The starting design is a 121-residue nanobody with no reliably predicted position on its target, a Por secretion system C-terminal sorting domain-containing protein from Epilithonimonas hungarica. All structures and outcomes described here are computational predictions, and none has been confirmed by experiment.

Target sequence, possibly a single domain: MGIVALMNIKNSIKVYPNPVSAGNQYTVNITWDGPALNQIYNLQVYNGNGGYVFGYQPTNGINYTTFSLQNQLPGIFIVNFTLNTGQVISKNILKW

Starting nanobody: QVQLVESGGGSVQAGGSLRLSCAASGVTVSNSLLGWFRQAPGKQREFVAAIVLSGGLTYYADSVKGRFTITRDNAKNTMYLQMDSLKPEDTAVYYCNAKRILRRSSYDDYWGQGTQVTVSS

Predicted starting complex, target first:
Amino acid sequence: MGIVALMNIKNSIKVYPNPVSAGNQYTVNITWDGPALNQIYNLQVYNGNGGYVFGYQPTNGINYTTFSLQNQLPGIFIVNFTLNTGQVISKNILKW
Amino acid sequence: QVQLVESGGGSVQAGGSLRLSCAASGVTVSNSLLGWFRQAPGKQREFVAAIVLSGGLTYYADSVKGRFTITRDNAKNTMYLQMDSLKPEDTAVYYCNAKRILRRSSYDDYWGQGTQVTVSS
């Protein structure tokens, strides 16, 4: 899969709110549609020390997931999206 | 004893610029998240901008993207917020905040006293 196609997939994945905070109970929402629809094999979330936080493997007909960072320290979290091709796209979340 | 002191606030006309400073004293802040928040009268305190020391990643509220720039001067232990193209809606008390991550799944939370920014139409 080429660089333009990867960028289109990455841009159609939304991670919100960013930053997450107490005002939304540290709840993260992830949606994927358009170019990303049916392209994601799994996603995994890691904290800034490389610790595993959350994982989700999408099923047919589902294009969203949600999870809380309430029990995590403030900082940067990395969301790795492994595509069906084996390629990985990353997005960052700031917990404040 | 960590203290955060904001400066650089004031009054400007819409379209103008200000640069806020947040000086840390008492201890060097490391493994820390540095950020700016603001609070207008009658509203909740809201996030403005943040800088993560490792890697230098920055985050901005949508309402300020493209207009505000957060930076840090490591030599002076000071964080800056450059505010350009100011709008009346940017009027607020601006607070700097530092979070220092501790070893035991806890953190210290430090707030400045705030600096007033007033933008006239």

Residues are numbered sequentially along each chain, not by an antibody scheme. Each round makes two swaps in the incumbent, the best nanobody so far.

## Round 1: L34F and I101Y

L34F alters CDR1 and I101Y alters CDR3, and neither original residue has assignable contacts. The variant ranks higher and becomes the incumbent. Tyr101 rests against target Leu73 and Pro74 and hydrogen-bonds to the Pro74 backbone, while Phe34 only grazes target Trp96. Tyrosine's combination of ring and hydroxyl plausibly suits this loop, although neither swap is tested alone.

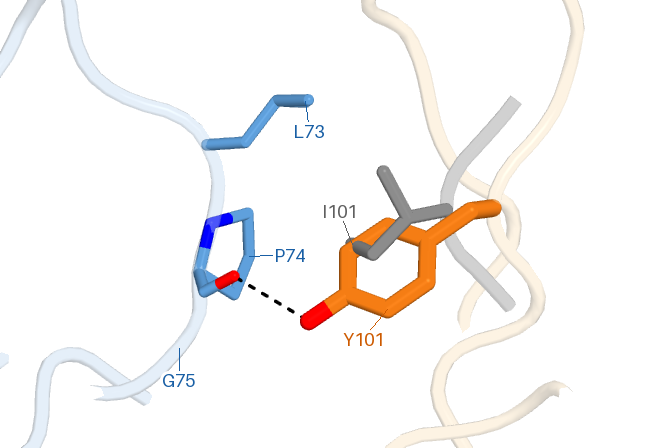
I101Y beside target Leu73, Pro74 and Gly75, with the old side chain gray, the new one orange and target residues blue. Each close-up shows one of several predicted models, with close polar atoms joined by dashes; the discussion ignores those that don't recur across predictions.

## Round 2: L33Q and Y101F

L33Q replaces a leucine lying against target Pro74 and Trp96, and Y101F removes the hydroxyl from the tyrosine bonded to Pro74. The pair is predicted to be severely damaging. No dependable pose remains, perhaps because a nonpolar contact and a hydrogen bond are disturbed together.

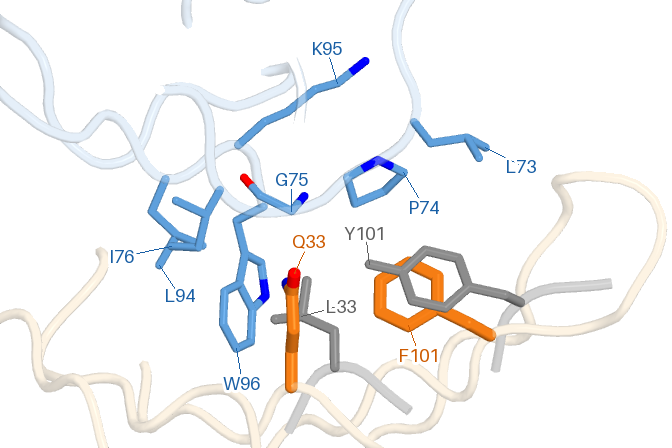
L33Q and Y101F near target Leu73, Pro74 and Trp96.

## Round 3: L33I and Y101I

L33I reshapes the residue touching target Pro74 and Trp96, while Y101I reverts the tyrosine at target Leu73 and Pro74. This design ranks far lower and cannot be placed with confidence. Isoleucine is also hydrophobic, so shape or hydrogen bonding probably matters beyond greasiness.

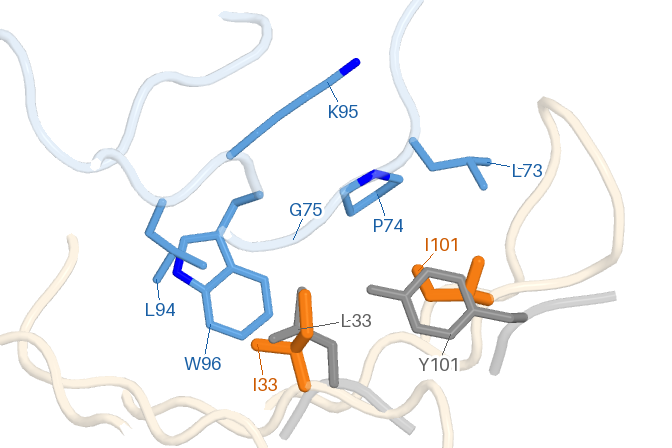
L33I and Y101I near target Leu73, Pro74 and Trp96.

## Round 4: L33E and Y59D

L33E puts an acid in place of the leucine on target Pro74 and Trp96. Y59D replaces a CDR2 tyrosine that hydrogen-bonds to target Asn18 and the Asn92 backbone and also covers Ile76 and Leu94. Heavy damage is predicted. The binder loses its defined position, plausibly because burying carboxylates against nonpolar surface is costly.

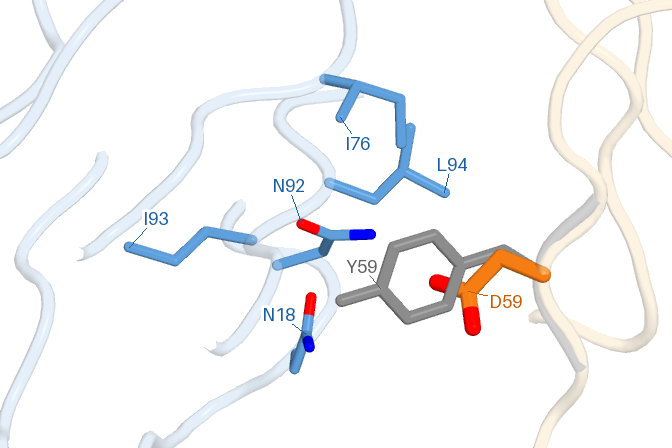
Y59D, laid onto the incumbent's pose, with target Asn18, Ile76, Asn92 and Leu94.

## Round 5: Y59I and N97D

Y59I removes the same tyrosine, bonded to target Asn18 and Asn92, and N97D changes a CDR3 asparagine that touches and hydrogen-bonds to target Trp96. The swaps are predicted to be advantageous, and both are kept.

Ile59 gives up the tyrosine's hydrogen bonds but fits against target Ile76, Asn92, Ile93 and Leu94, while Asp97 preserves the Trp96 contacts. Binder Leu33 now reaches target Gly75, binder Leu57 meets target Ile78, and binder Thr58 forms a backbone hydrogen bond with target Asn92. The smaller hydrophobic residue may let CDR2 settle closer to the target's strands, and aspartate may be a better acceptor for the indole NH.

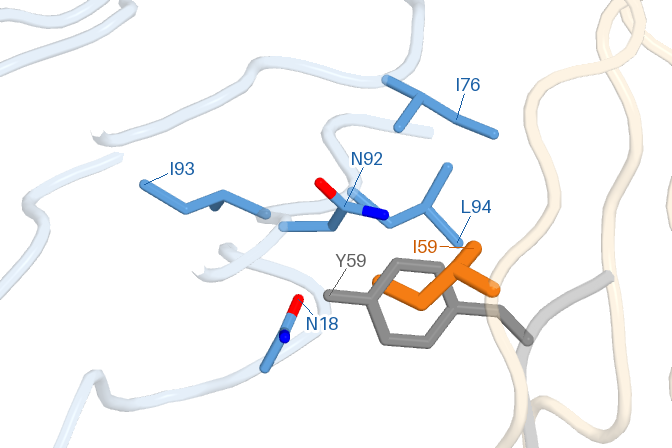
Y59I among target Asn18, Ile76, Asn92, Ile93 and Leu94.

## Round 6: V52D and S105Y

V52D replaces a CDR2 valine resting on target Ile76, and S105Y enlarges a CDR3 serine that just reaches target Leu73. The result ranks higher and takes over as incumbent. Tyr105 lies against Leu73, whereas Asp52 retains little contact with Ile76. The added aromatic surface may outweigh the lost valine contact.

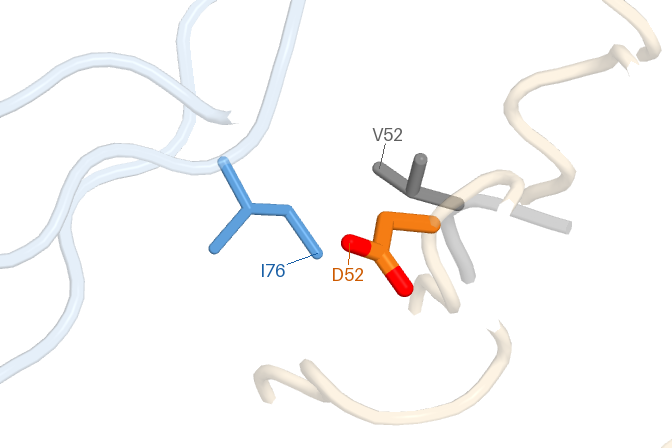
V52D beside target Ile76.

## Round 7: L33I and K99F

L33I alters a leucine that now spans target Pro74, Gly75, Ile76 and Trp96, and K99F replaces a CDR3 lysine lying along Pro74 and Trp96. The variant ranks much lower, with no credible pose. Because the two positions share target partners, branching and a rigid ring may crowd the same space.

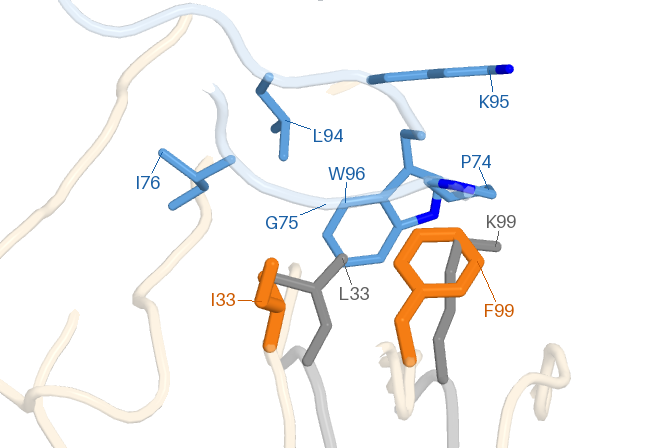
L33I and K99F near target Pro74, Gly75, Ile76 and Trp96.

## Round 8: D97Y and Y105V

D97Y replaces the aspartate bonded to target Trp96, and Y105V shrinks the residue covering target Leu73. Together they are predicted to be damaging. Tyr97 touches Trp96 without a hydrogen bond, Val105 scarcely reaches Leu73, and binder Tyr101 also loses Leu73. A new contact between binder Leu33 and target Leu94 apparently does not compensate.

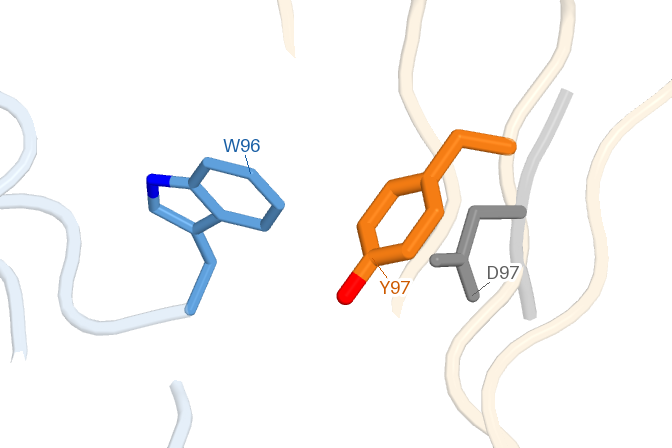
D97Y beside target Trp96.

## Round 9: D97N and Y101I

D97N and Y101I restore the starting residues at positions hydrogen-bonded to target Trp96 and Pro74, respectively. The design ranks lower. Asn97 still touches Trp96 and Ile101 keeps only target Leu73, while binder Tyr105 gains target Asn71. The loss of both hydrogen bonds is the likeliest explanation.

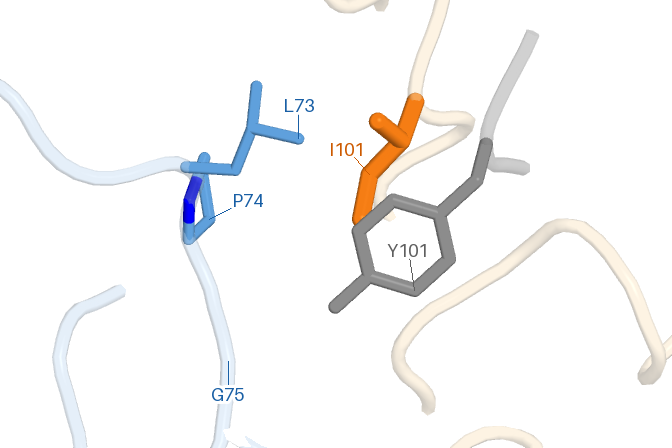
Y101I beside target Leu73, Pro74 and Gly75.

## Round 10: K99M and Y107S

K99M removes the charge beside target Pro74 and Trp96, and Y107S removes a CDR3 ring from Pro74. The prediction is that this is damaging. Met99 retains both of the lysine's partners, but Ser107 makes no consistent contact. The missing ring offers a plausible cause, though the charge may also matter.

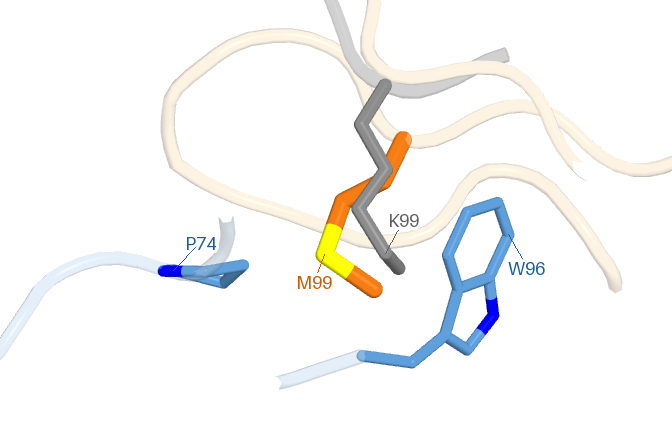
K99M beside target Pro74 and Trp96.

## Round 11: L57F and I59T

In CDR2, L57F enlarges the leucine on target Ile76 and Ile78, and I59T replaces the isoleucine on target Ile76 and Asn92 to Leu94. The variant ranks far below the incumbent. Phe57 keeps the same partners, while Thr59 loses Asn92 and Ile93. Threonine may be too small and polar to cover this strand, although strain from the phenyl ring cannot be excluded.

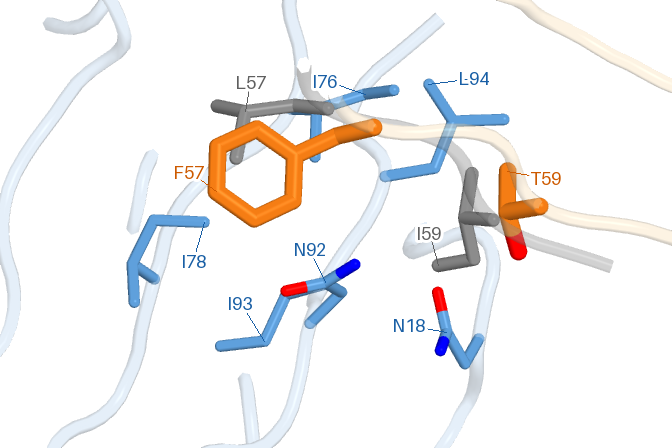
L57F and I59T with target Ile76, Ile78 and Asn92 to Leu94.

## Round 12: K99I and Y101E

K99I changes the lysine along target Pro74 and Trp96, and Y101E changes the tyrosine on target Leu73 and Pro74. These swaps are predicted to be strongly damaging. Ile99 retains only Trp96, and Glu101 merely brushes Leu73. Both have lost Pro74, which suggests that this proline is an important anchor.

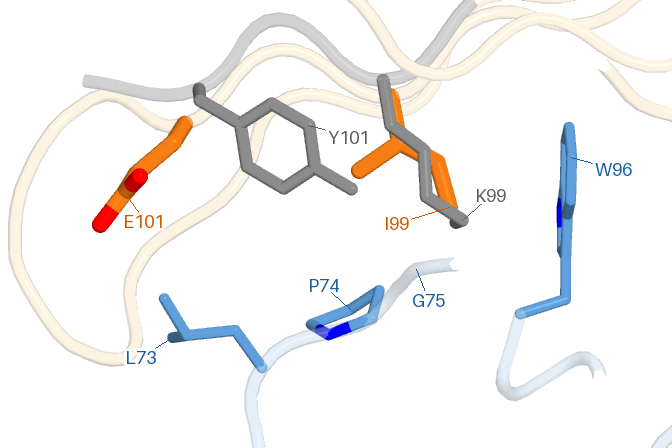
K99I and Y101E near target Leu73, Pro74, Gly75 and Trp96.

## Round 13: L57M and S106V

L57M replaces the leucine on target Ile76 and Ile78, and S106V replaces a CDR3 serine at the fringe of target Leu73. The pair is predicted to be tolerated, ranking about level with the incumbent, which stays. Met57 keeps only Ile76, Val106 remains marginal, and binder Tyr105 loses Leu73. These contacts may be dispensable, or their loss may be offset in ways the contacts do not show.

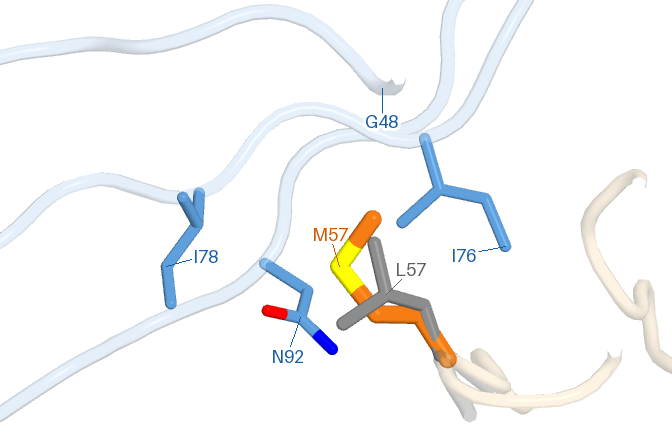
L57M among target Gly48, Ile76, Ile78 and Asn92.

## Round 14: L33I and K99R

L33I and K99R are conservative swaps of two residues that share target Pro74 and Trp96. The design ranks far lower. Ile33 keeps only target Gly75 and Trp96, and Arg99 only Trp96. Elsewhere, binder Ala50 leaves target Leu94, binder Tyr101 leaves target Leu73, and binder Asp97 loses its hydrogen bond. Preserving hydrophobicity and charge appears insufficient where shape helps seat the whole interface.

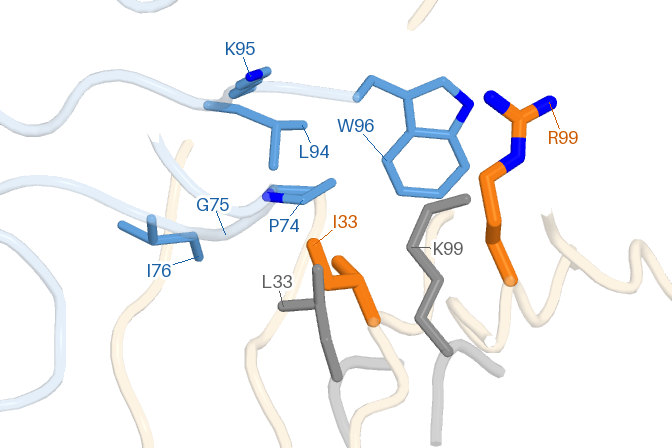
L33I and K99R near target Pro74, Gly75, Leu94 and Trp96.

## Round 15: L33F and G35Y

Two rings enter CDR1: L33F at the leucine spanning target Pro74 to Ile76 and Trp96, and G35Y at a glycine that hardly reaches Trp96. The predicted damage is severe. No settled pose is found, possibly because there is too little room for the added bulk.

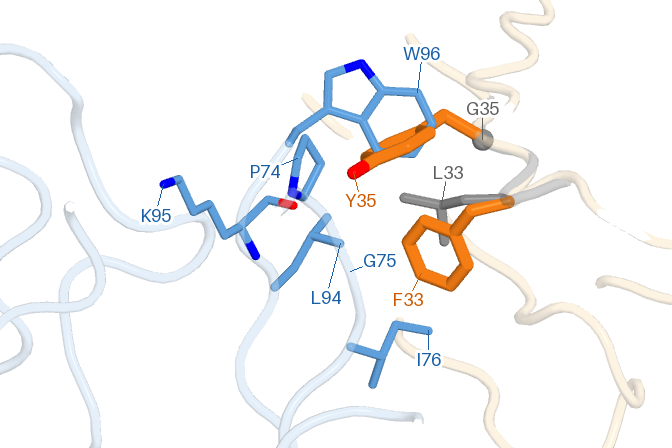
L33F and G35Y, laid onto the incumbent's pose, with target Pro74, Ile76 and Trp96.

## Round 16: L33M and D97Y

L33M gives an unbranched chain to the position on target Pro74 to Ile76 and Trp96, and D97Y replaces Trp96's hydrogen-bond partner. This combination ranks much lower. Met33 trades Pro74 and Ile76 for target Leu94, and Tyr97 touches Trp96 without bonding. Binder Phe47 gains Trp96 as binder Tyr101 loses target Leu73, suggesting a shift away from the proline's loop.

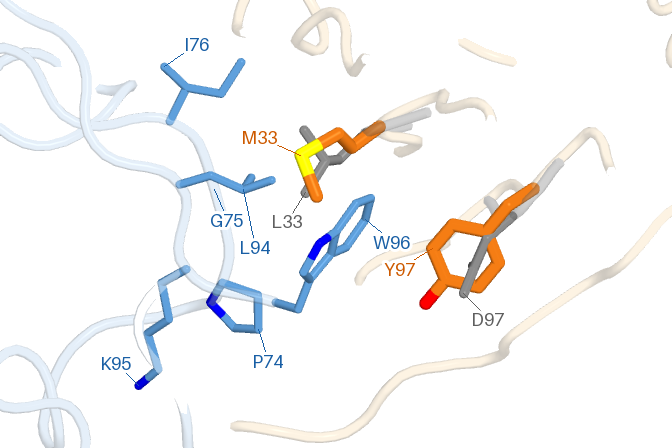
L33M and D97Y near target Pro74, Ile76, Leu94 and Trp96.

## Round 17: L33E and F34H

L33E introduces a charge where leucine meets target Pro74 to Ile76 and Trp96, and F34H changes a residue only faintly touching Trp96. The pair is predicted to be highly damaging and leaves the pose uncertain. As in round 4, glutamate probably suits this nonpolar patch poorly.

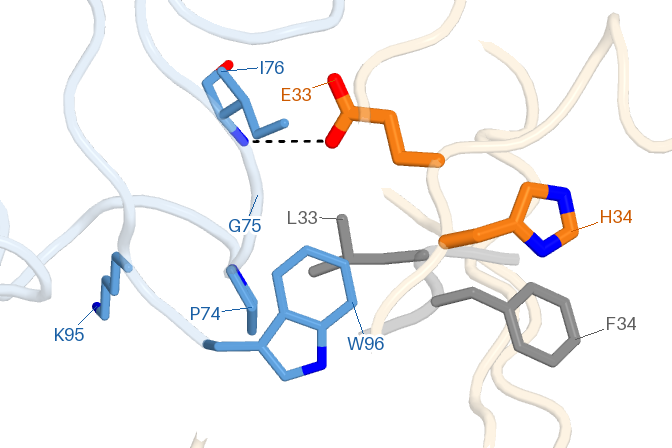
L33E and F34H near target Pro74, Gly75, Ile76 and Trp96.

## Round 18: D97W and K99M

D97W replaces the aspartate bonded to target Trp96, and K99M replaces the lysine along target Pro74 and Trp96. The variant ranks far lower and has no trustworthy placement. Since Met99 keeps its contacts in round 10, suspicion falls mainly on the bulky tryptophan, which cannot accept a hydrogen bond as aspartate does.

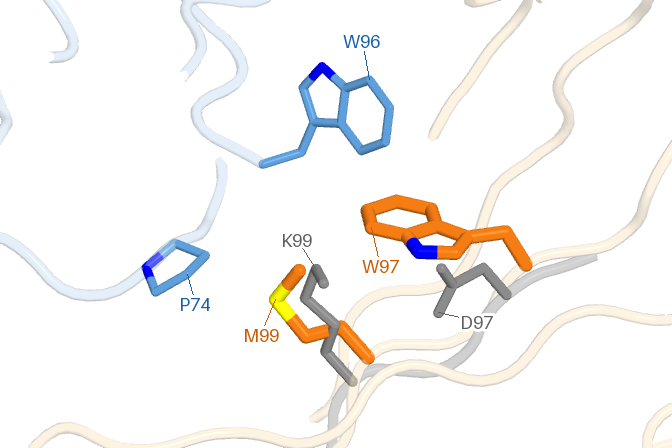
D97W and K99M beside target Pro74 and Trp96.

## Round 19: S30D and G55N

S30D in CDR1 and G55N in CDR2 change residues that lack any persistent target contact. The swaps are predicted to be advantageous and are carried forward. Asn55 hydrogen-bonds to the backbone of target Gly48, while Asp30 still has no regular partner. The new bond plausibly extends the interface, though an indirect contribution from Asp30 remains possible.

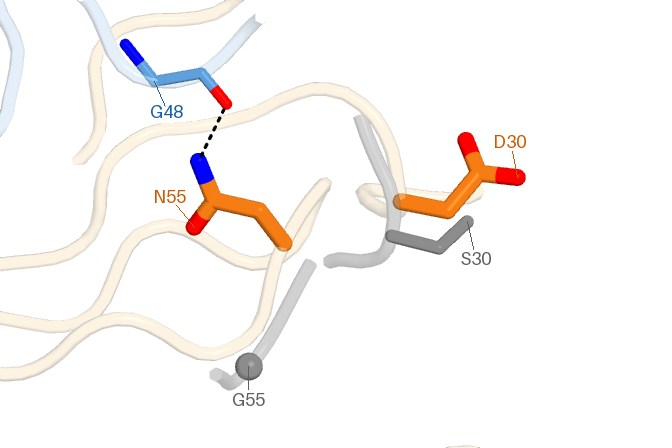
G55N and S30D with target Gly48, the previous binder laid onto the new pose.

## What the target wants from a binder

The round 19 design is the best overall. It carries S30D, L34F, V52D, G55N, Y59I, N97D, I101Y and S105Y, ranks far higher than the start, and has a confidently predicted interface.

Final nanobody: QVQLVESGGGSVQAGGSLRLSCAASGVTVDNSLFGWFRQAPGKQREFVAAIDLSNGLTIYADSVKGRFTITRDNAKNTMYLQMDSLKPEDTAVYYCDAKRYLRRYSYDDYWGQGTQVTVSS

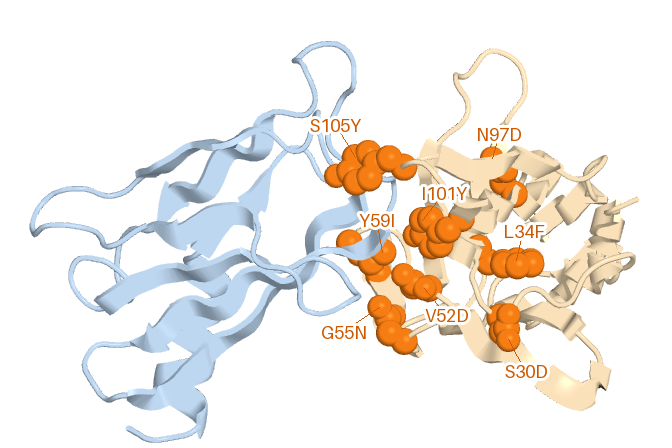
The final complex, with the target pale blue, the binder pale orange and side chains that differ from the start as orange spheres.

The predictions favor a close, largely nonpolar fit around target Pro74 and Trp96. Binder Leu33 and Lys99 touch both, supported by Tyr107 on the proline and framework Phe37 on the tryptophan, to which the small acceptor Asp97 hydrogen-bonds. Over the strands bearing target Ile76, Ile78 and Leu94, the preference is for hydrophobic side chains, supplied by binder Phe47, Ala50, Leu57 and Ile59, alongside the backbone bond from Thr58 to target Asn92. The target's loops offer backbone hydrogen bonds, which binder Asn55, Tyr101 and Tyr105 make to target Gly48, Pro74 and Asn71, respectively. In the final model Tyr101 contributes only its bond, while Tyr105 covers target Leu73.

The predictions disfavor large rings at binder position 97, small polar residues at 59, and the loss of Tyr101 or Tyr107. Every variant that replaces Leu33 or Lys99 ranks lower, even when the change is conservative. Because all swaps come in pairs, these preferences for single positions remain inferences.